User: This site on dihydroorotate dehydrogenase mixes aromatic side chains, acidic groups and a loop with exposed backbone. How can a nanobody cover the greasy parts while satisfying the polar groups it buries?

Target: MSKLSLIYVTVANLDEAKKIAKFLVTEKKVACANILPGATSIYHWEGKLEETTECVLIAKTKTSLVDDVITVVKKLHSYSCPCIVSLSIDNGNPDFLAWIEKETIKN

Starting nanobody: QVQLVESGGGLVQAGGSLRLSCAASGITFSLATMAWYRQDPGKQRALVARIKSDGSILYDDSVKGRFTISRDNAKNTVHLQMNSLKPEDTAVYYCNAQGWFSSREYWGQGTQVTVSS

The predicted pose of the binder on its target:
Amino acid sequence: MSKLSLIYVTVANLDEAKKIAKFLVTEKKVACANILPGATSIYHWEGKLEETTECVLIAKTKTSLVDDVITVVKKLHSYSCPCIVSLSIDNGNPDFLAWIEKETIKN
Amino acid sequence: QVQLVESGGGLVQAGGSLRLSCAASGITFSLATMAWYRQDPGKQRALVARIKSDGSILYDDSVKGRFTISRDNAKNTVHLQMNSLKPEDTAVYYCNAQGWFSSREYWGQGTQVTVSS
């Protein structure tokens, strides 16, 4: 069984998140993606505590495709240093996990 | 306090050129994504060109080959060289800066570009 990963991305707005997600799914670099609008982001920047709104994009793919997904997302993303991180999927519904492998390109 | 100040707009005949400039202050400019947007009356602002801190560039398809975005990190300026101008390019153009890793963004006041036939 191929190792699988979630990819967690923060995105400036819904339109950008949709463009990224649609590209990744169309190219079969990820099997699917969820977009969660309305994330409140809290961080220090330029010496200030900032509070802004973002979208969270969560993609599901083979671990072997993660580096390619990171490269593609960096190109499409408006941020100069976007949050793009991966988390291992250790277990899950076997039918769904098999579907992820089926719906992603071989590399 | 972050300020973005555009200049270089004006009236030009079709086929002509303009160079827009945006001077930024109050931001770590070398880390920001800089962009130009345009706004037509009654519409939302639309991306024209964007340049990231690493120099990577994106253009709207309608301006590819005619417009060139550039940045000068030493002077904290971003420019839009607009060549082969068409009447359809008539709009208010806005300078935009976006944070290095987040949705924090800043806007200039806008500069009018008018292209006469």
């Amino acid at each position: 069984m191929s190792k699988l990963s979630l990819i967690y991305v923060t995105v400036a707005n819904l339109d950008e998140a949709k463009k990224i997600a649609k590209f990744l799914v169309t190219e079969k670099k990820v099997a699917c993606a969820n977009i969660l609008p309305g994330a409140t982001s809290i961080y220090h920047w330029e010496g200030k505590l900032e509070e802004t709104t973002e979208c969270v994009l969560i993609a599901k793919t083979k671990t072997s495709l993660v580096d390619d997904v990171i490269t593609v997302v960096k190109k499409l993303h408006s941020y100069s240093c976007p949050c793009i991180v991966s988390l291992s999927i250790d277990n899950g519904n076997p039918d769904f996990l098999a579907w992820i492998e089926k719906e992603t390109i071989k590399n | 306090q972050v300020q973005l100040v555009e200049s270089g707009g004006g009236l030009v005949q079709a086929g002509g050129s303009l160079r827009l400039s945006c001077a930024a202050s109050g931001i770590t400019f070398s880390l920001a994504t800089m962009a130009w947007y345009r706004q037509d009356p009654g519409k939302q602002r639309a991306l024209v060109a964007r340049i990231k801190s690493d120099g990577s560039i994106l253009y709207d398809d309608s301006v590819k080959g005619r417009f060139t975005i550039s940045r000068d990190n030493a002077k904290n300026t971003v420019h839009l060289q607009m060549n082969s101008l068409k009447p359809e390019d008539t709009a208010v153009y806005y300078c935009n800066a976006q944070g290095w890793f987040s949705s924090r963004e800043y806007w200039g006041q806008g500069t009018q570009v008018t292209v006469s036939s």

Reply: It has to match both shape and hydrogen bonding, since a buried polar group gives up its contact with water. Every structure and outcome here is a computed prediction, with nothing measured. Each variant is compared with the parent sequence, meaning the best design so far. Numbering is sequential along each chain, not an antibody scheme.

User: How does K52H, in CDR2, change affinity for the target?

Reply: It probably raises it, by prediction. Binder Lys52 hydrogen-bonds to the backbone of target Lys74 and His77. Histidine bonds to the backbone of target His77 and Tyr79 and rests against Ser80, so a compact polar ring may suit this loop better. Nearby contacts shift too, and K52H enters the parent sequence.

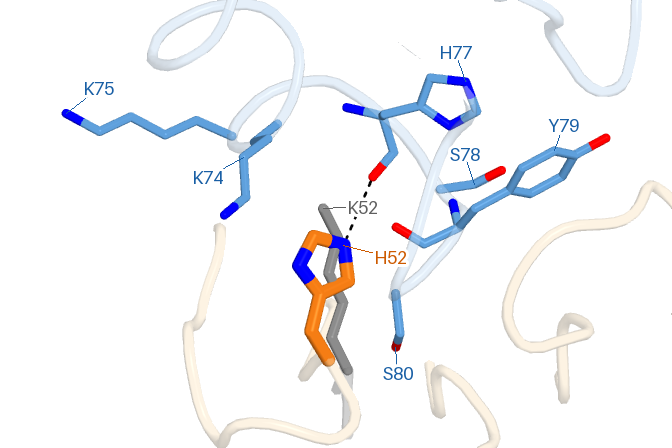
K52H beside target Lys74, His77, Tyr79 and Ser80, with the old side chain gray, the new one orange and target residues blue. The close-ups each come from a single predicted structure, whose polar contacts are dashed; the text counts only contacts that most of the models share.

User: Could W100H, in CDR3, cost the binder some of its grip?

Reply: Yes, the predicted grip loosens. Both rings lie against target Trp45, Ser80 and Cys81, with the same backbone pairing. The smaller, more polar histidine may bury less hydrophobic surface. The binder keeps Trp100.

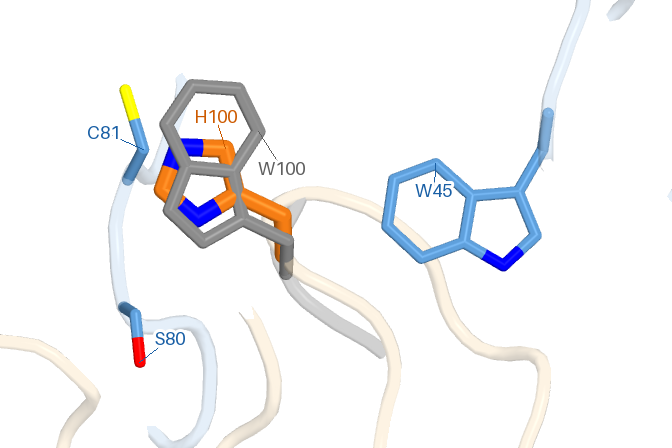
W100H with target Trp45, Ser80 and Cys81.

User: Are R50W and S103N, together, gain-of-affinity substitutions?

Reply: Yes, computed affinity improves, and both carry forward. In CDR2, Arg50 hydrogen-bonds to the backbone of target Lys75, Leu76 and His77, whereas tryptophan lies across Leu76, His77 and Ser78. In CDR3, Asn103 retains serine's contacts, adds a bond to the backbone of target Ala12 and leans on Tyr79. This variant alone cannot divide the credit.

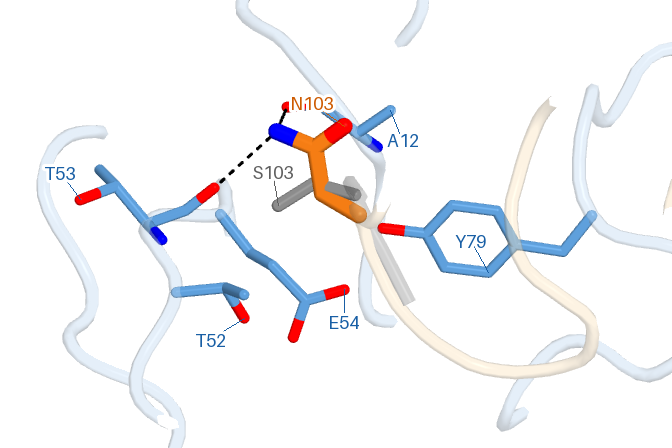
S103N among target Ala12, Thr53 and Tyr79.

User: Can the S102K variant out-bind the parent sequence?

Reply: Yes, it is predicted to. Ser102, in CDR3, hydrogen-bonds to target Tyr43. Lysine still lies along that ring but reaches target Ser41 for a hydrogen bond and Glu54 for a salt bridge. Its length and charge plausibly explain the gain, and S102K is kept.

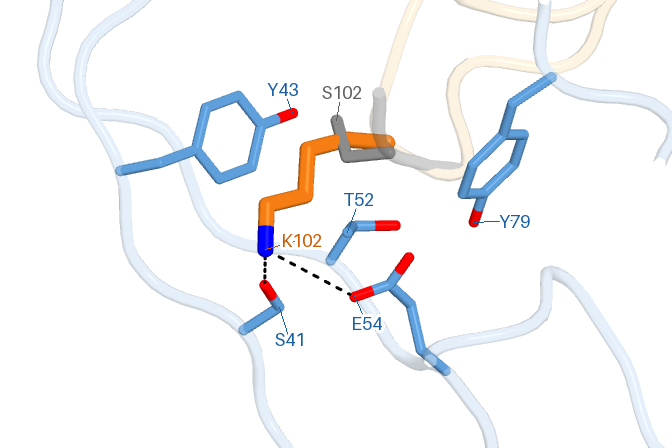
S102K with target Ser41, Tyr43 and Glu54.

User: Tell me plainly whether L58V helps or harms binding.

Reply: It harms predicted binding greatly. Leucine and valine at this CDR2 position both merely graze target Lys75, so the contacts do not explain the loss. Binder Leu58 stays.

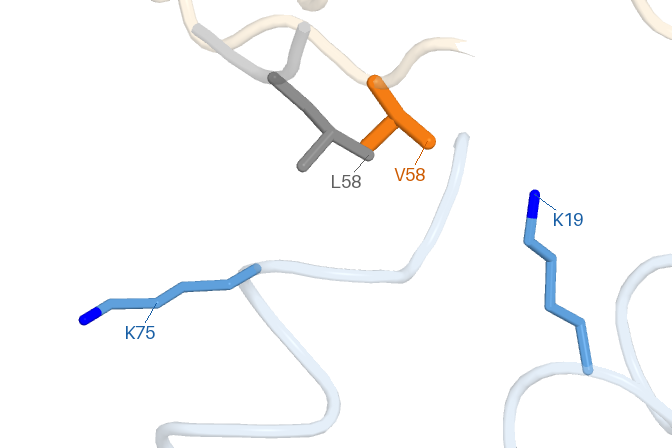
L58V with target Lys19 and Lys75.

User: Comment on whether W50R favors or disfavors binding.

Reply: It does neither appreciably in the model. Arginine gives up tryptophan's packing against target Leu76 and His77, but bonds to the Leu76 backbone and still meets Ser78. One interaction seems to offset the other. The parent sequence retains Trp50.

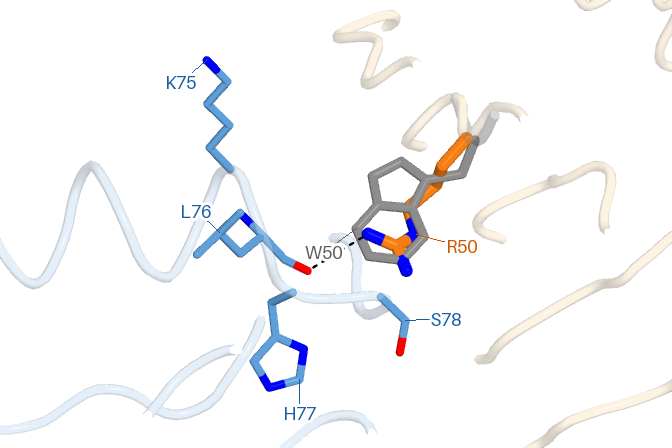
W50R beside target Leu76, His77 and Ser78.

User: How does T33S, in CDR1, change affinity?

Reply: It is expected to lower it sharply. Binder Thr33 hydrogen-bonds to target Ser78 and Ser80 and nestles against Ser78. The serine variant cannot be placed reliably, so its contacts are unknown. Threonine's methyl group may supply packing and orient the hydroxyl. Thr33 remains.

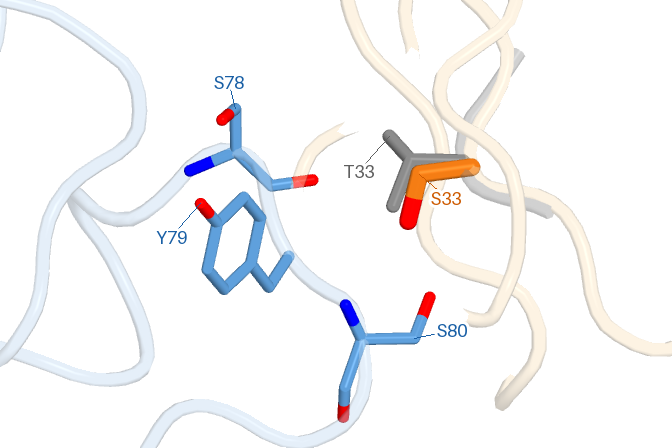
T33S laid onto the parent sequence's pose, with target Ser78, Tyr79 and Ser80.

User: Could L31K with S53T weaken the binder's hold?

Reply: Yes, the modelled hold is far weaker, and neither is kept. In CDR1, Leu31 covers target Trp45, while in CDR2, Ser53 hydrogen-bonds to target Ser80. Their replacements only brush Ser80. Either the lost hydrophobic contact or the lost bonds could be responsible.

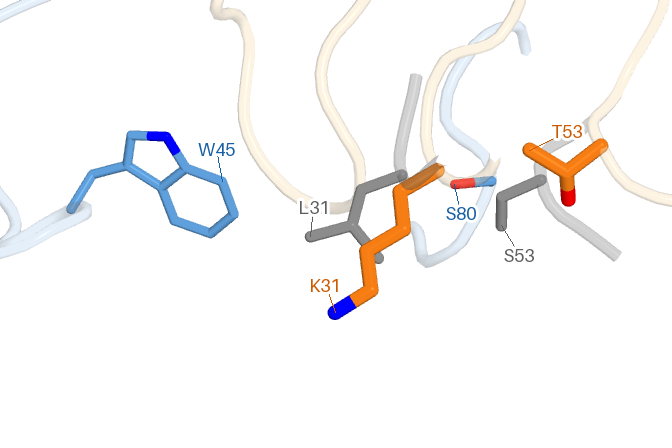
L31K and S53T with target Trp45 and Ser80.

User: Is W50N a gain-of-affinity substitution?

Reply: No, it greatly reduces predicted affinity and is dropped. No dependable binding arrangement emerges. Asparagine may be too short to span target Leu76 to Ser78, a stretch that both tryptophan and arginine reach.

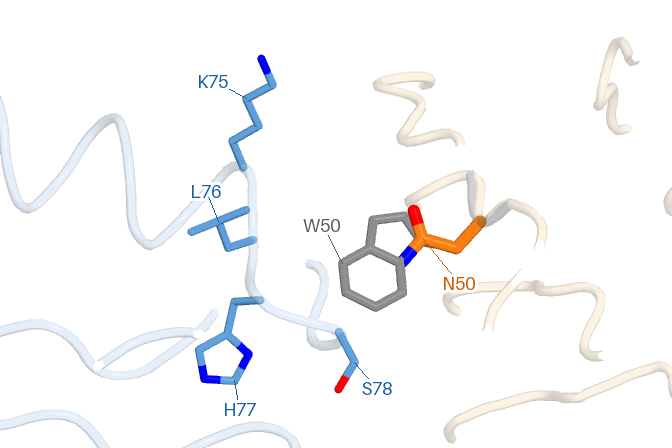
W50N superimposed on the parent sequence's pose, with target Leu76, His77 and Ser78.

User: Can the W100Y variant out-bind the parent sequence?

Reply: No, the prediction is roughly a tie, so binder Trp100 stays. Tyrosine preserves the packing against target Trp45, Ser80 and Cys81 and the backbone bonds to the latter two. It apparently offers enough aromatic surface where histidine does not.

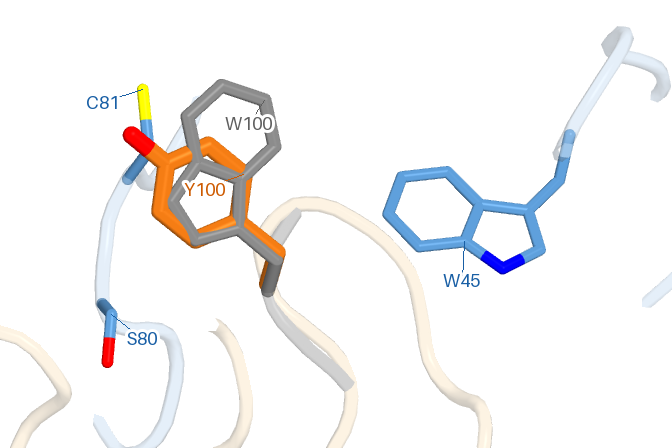
W100Y with target Trp45, Ser80 and Cys81.

User: Plainly, do Q98R and W100H together help or harm?

Reply: They harm computed binding severely, and both are discarded. In CDR3, Gln98 sits against target Ser78 and Tyr79, whereas arginine meets Ala12 and Tyr79. Binder positions 100 and 31 both lose target Trp45, and binder Thr33 and His52 each lose a bond to the target backbone. W100H is already unfavorable alone; arginine may add to the disruption, but its own effect is not isolated.

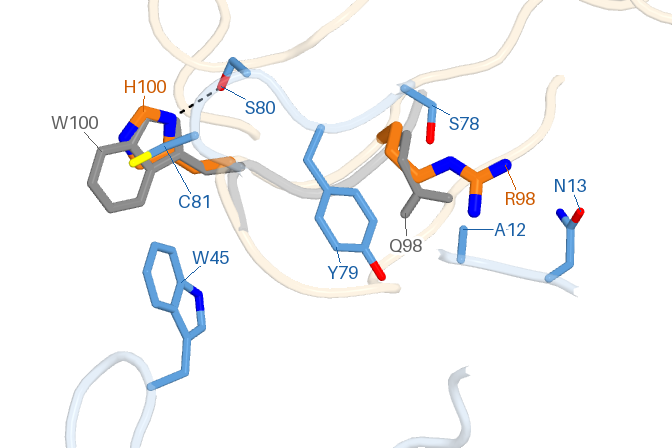
Q98R and W100H among target Ala12, Trp45, Ser78, Tyr79 and Ser80.

User: Does L31F favor or disfavor binding?

Reply: Neither, as modelled. Phenylalanine rests on target Trp45 just as leucine does, suggesting that either hydrophobic side chain serves. The binder keeps Leu31.

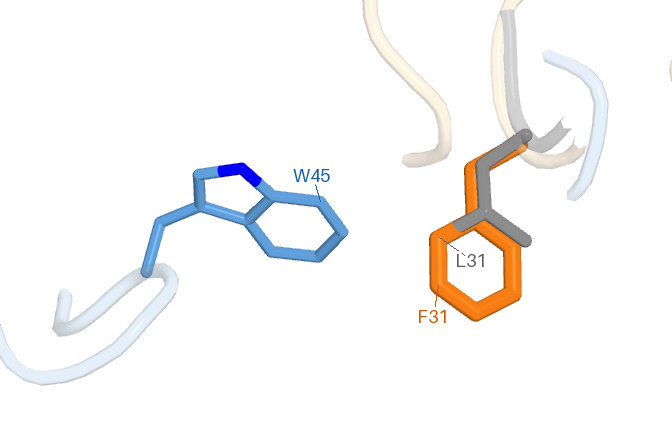
L31F beside target Trp45.

User: How does F101W, in CDR3, change affinity?

Reply: Predicted affinity falls a long way, so binder Phe101 stays. Phenylalanine touches target Tyr43, Trp45 and Cys81, but tryptophan keeps only Tyr43. Binder Lys102 also loses its salt bridge to target Glu54. The larger ring probably fits poorly and displaces its neighbors.

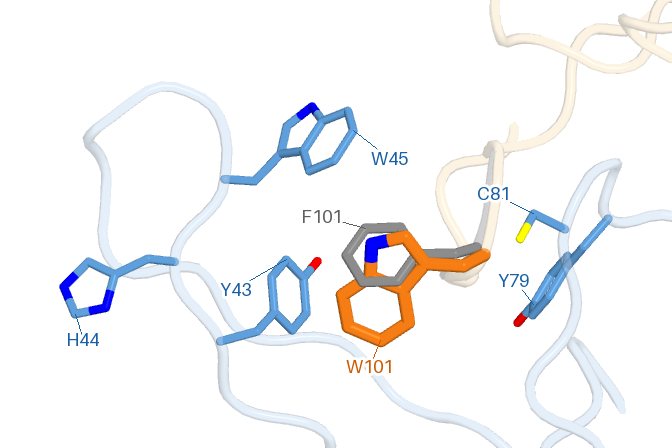
F101W with target Tyr43, Trp45 and Cys81.

User: Could W50R plus S53T cost the binder some grip?

Reply: Yes, the predicted grip loosens greatly, and the pair is set aside. Binder Arg50 makes the same contacts as when it is introduced alone with little effect, which points to S53T. Threonine touches target Ser80 without serine's hydrogen bonds, perhaps because its extra methyl group spoils their geometry.

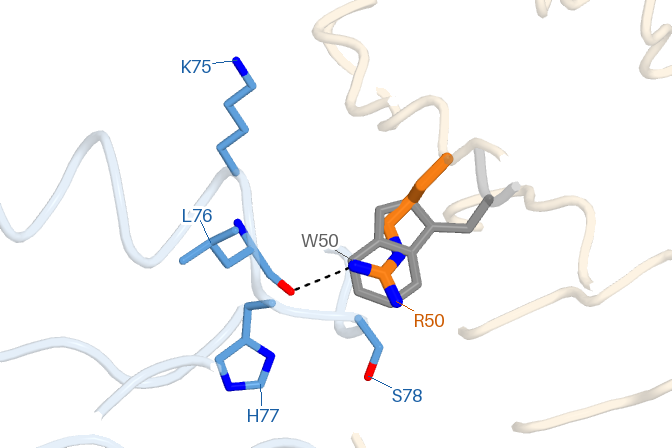
W50R with target Lys75, Leu76, His77 and Ser78.

User: Is N103D a gain-of-affinity substitution?

Reply: No, computed affinity drops steeply, and the variant has no trustworthy pose. Binder Asn103, which is retained, hydrogen-bonds to the backbone of target Ala12 and Thr53. Aspartate lacks the amide's donor group and would bring negative charge near target Glu50 and Glu54; either could matter.

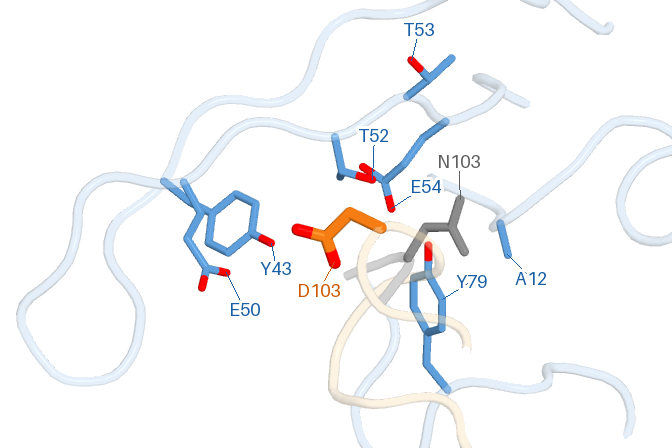
N103D laid onto the parent sequence's pose, with target Ala12, Glu50, Thr53 and Glu54.

User: Can the N103S variant out-bind the parent sequence?

Reply: No, it is predicted to fall far short, so binder Asn103 stays. Serine still touches target Ala12 and Tyr79 but loses the hydrogen bonds to Ala12, Thr52 and Thr53. Since reversing R50W changes little, asparagine is the likelier source of that pair's earlier gain.

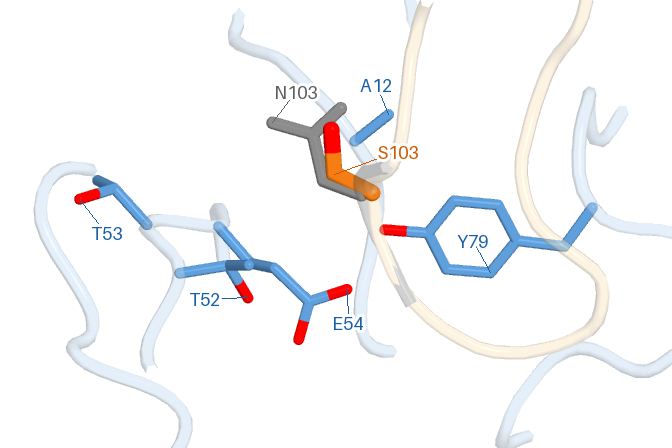
N103S with target Ala12, Thr52, Thr53 and Tyr79.

User: Which design comes out best overall?

Reply: The one carrying R50W, K52H, S102K and S103N. Its interface is confidently modelled, and its predicted binding is far better than the starting nanobody's.

Final sequence: QVQLVESGGGLVQAGGSLRLSCAASGITFSLATMAWYRQDPGKQRALVAWIHSDGSILYDDSVKGRFTISRDNAKNTVHLQMNSLKPEDTAVYYCNAQGWFKNREYWGQGTQVTVSS

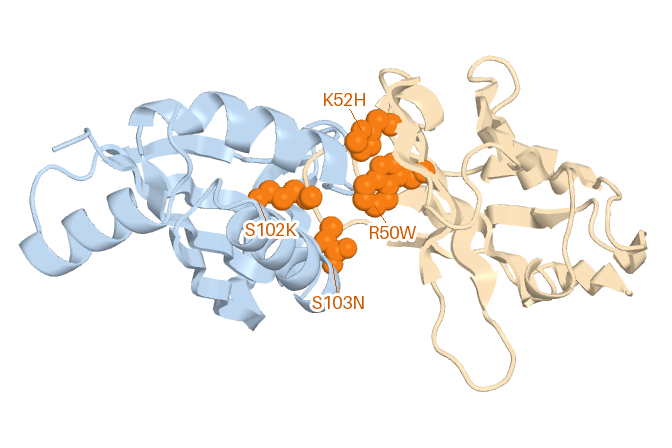
The whole final complex, target pale blue and binder pale orange, with side chains that differ from the start as orange spheres.

User: What does this target want from a binder?

Reply: The predictions favor closely fitted hydrogen bonding around an aromatic center. Binder Thr33, His52 and Ser53 engage the target loop from His77 to Ser80, and binder Asn103 offers a neutral amide to the backbone of target Ala12 and Thr53. Around target Trp45, the binder does best with phenylalanine at 101, tryptophan or tyrosine at 100, and leucine or phenylalanine at 31. Binder Lys102 and Arg104 pair with target Glu54 and Glu50 respectively, while binder position 50 suits a long side chain, tryptophan or arginine.

In the binder, the predictions disfavor shrinking positions 33 and 58, asparagine at 50, histidine at 100, tryptophan at 101, serine or aspartate at 103, and probably threonine at 53. Even a single methyl group can carry a large predicted effect here.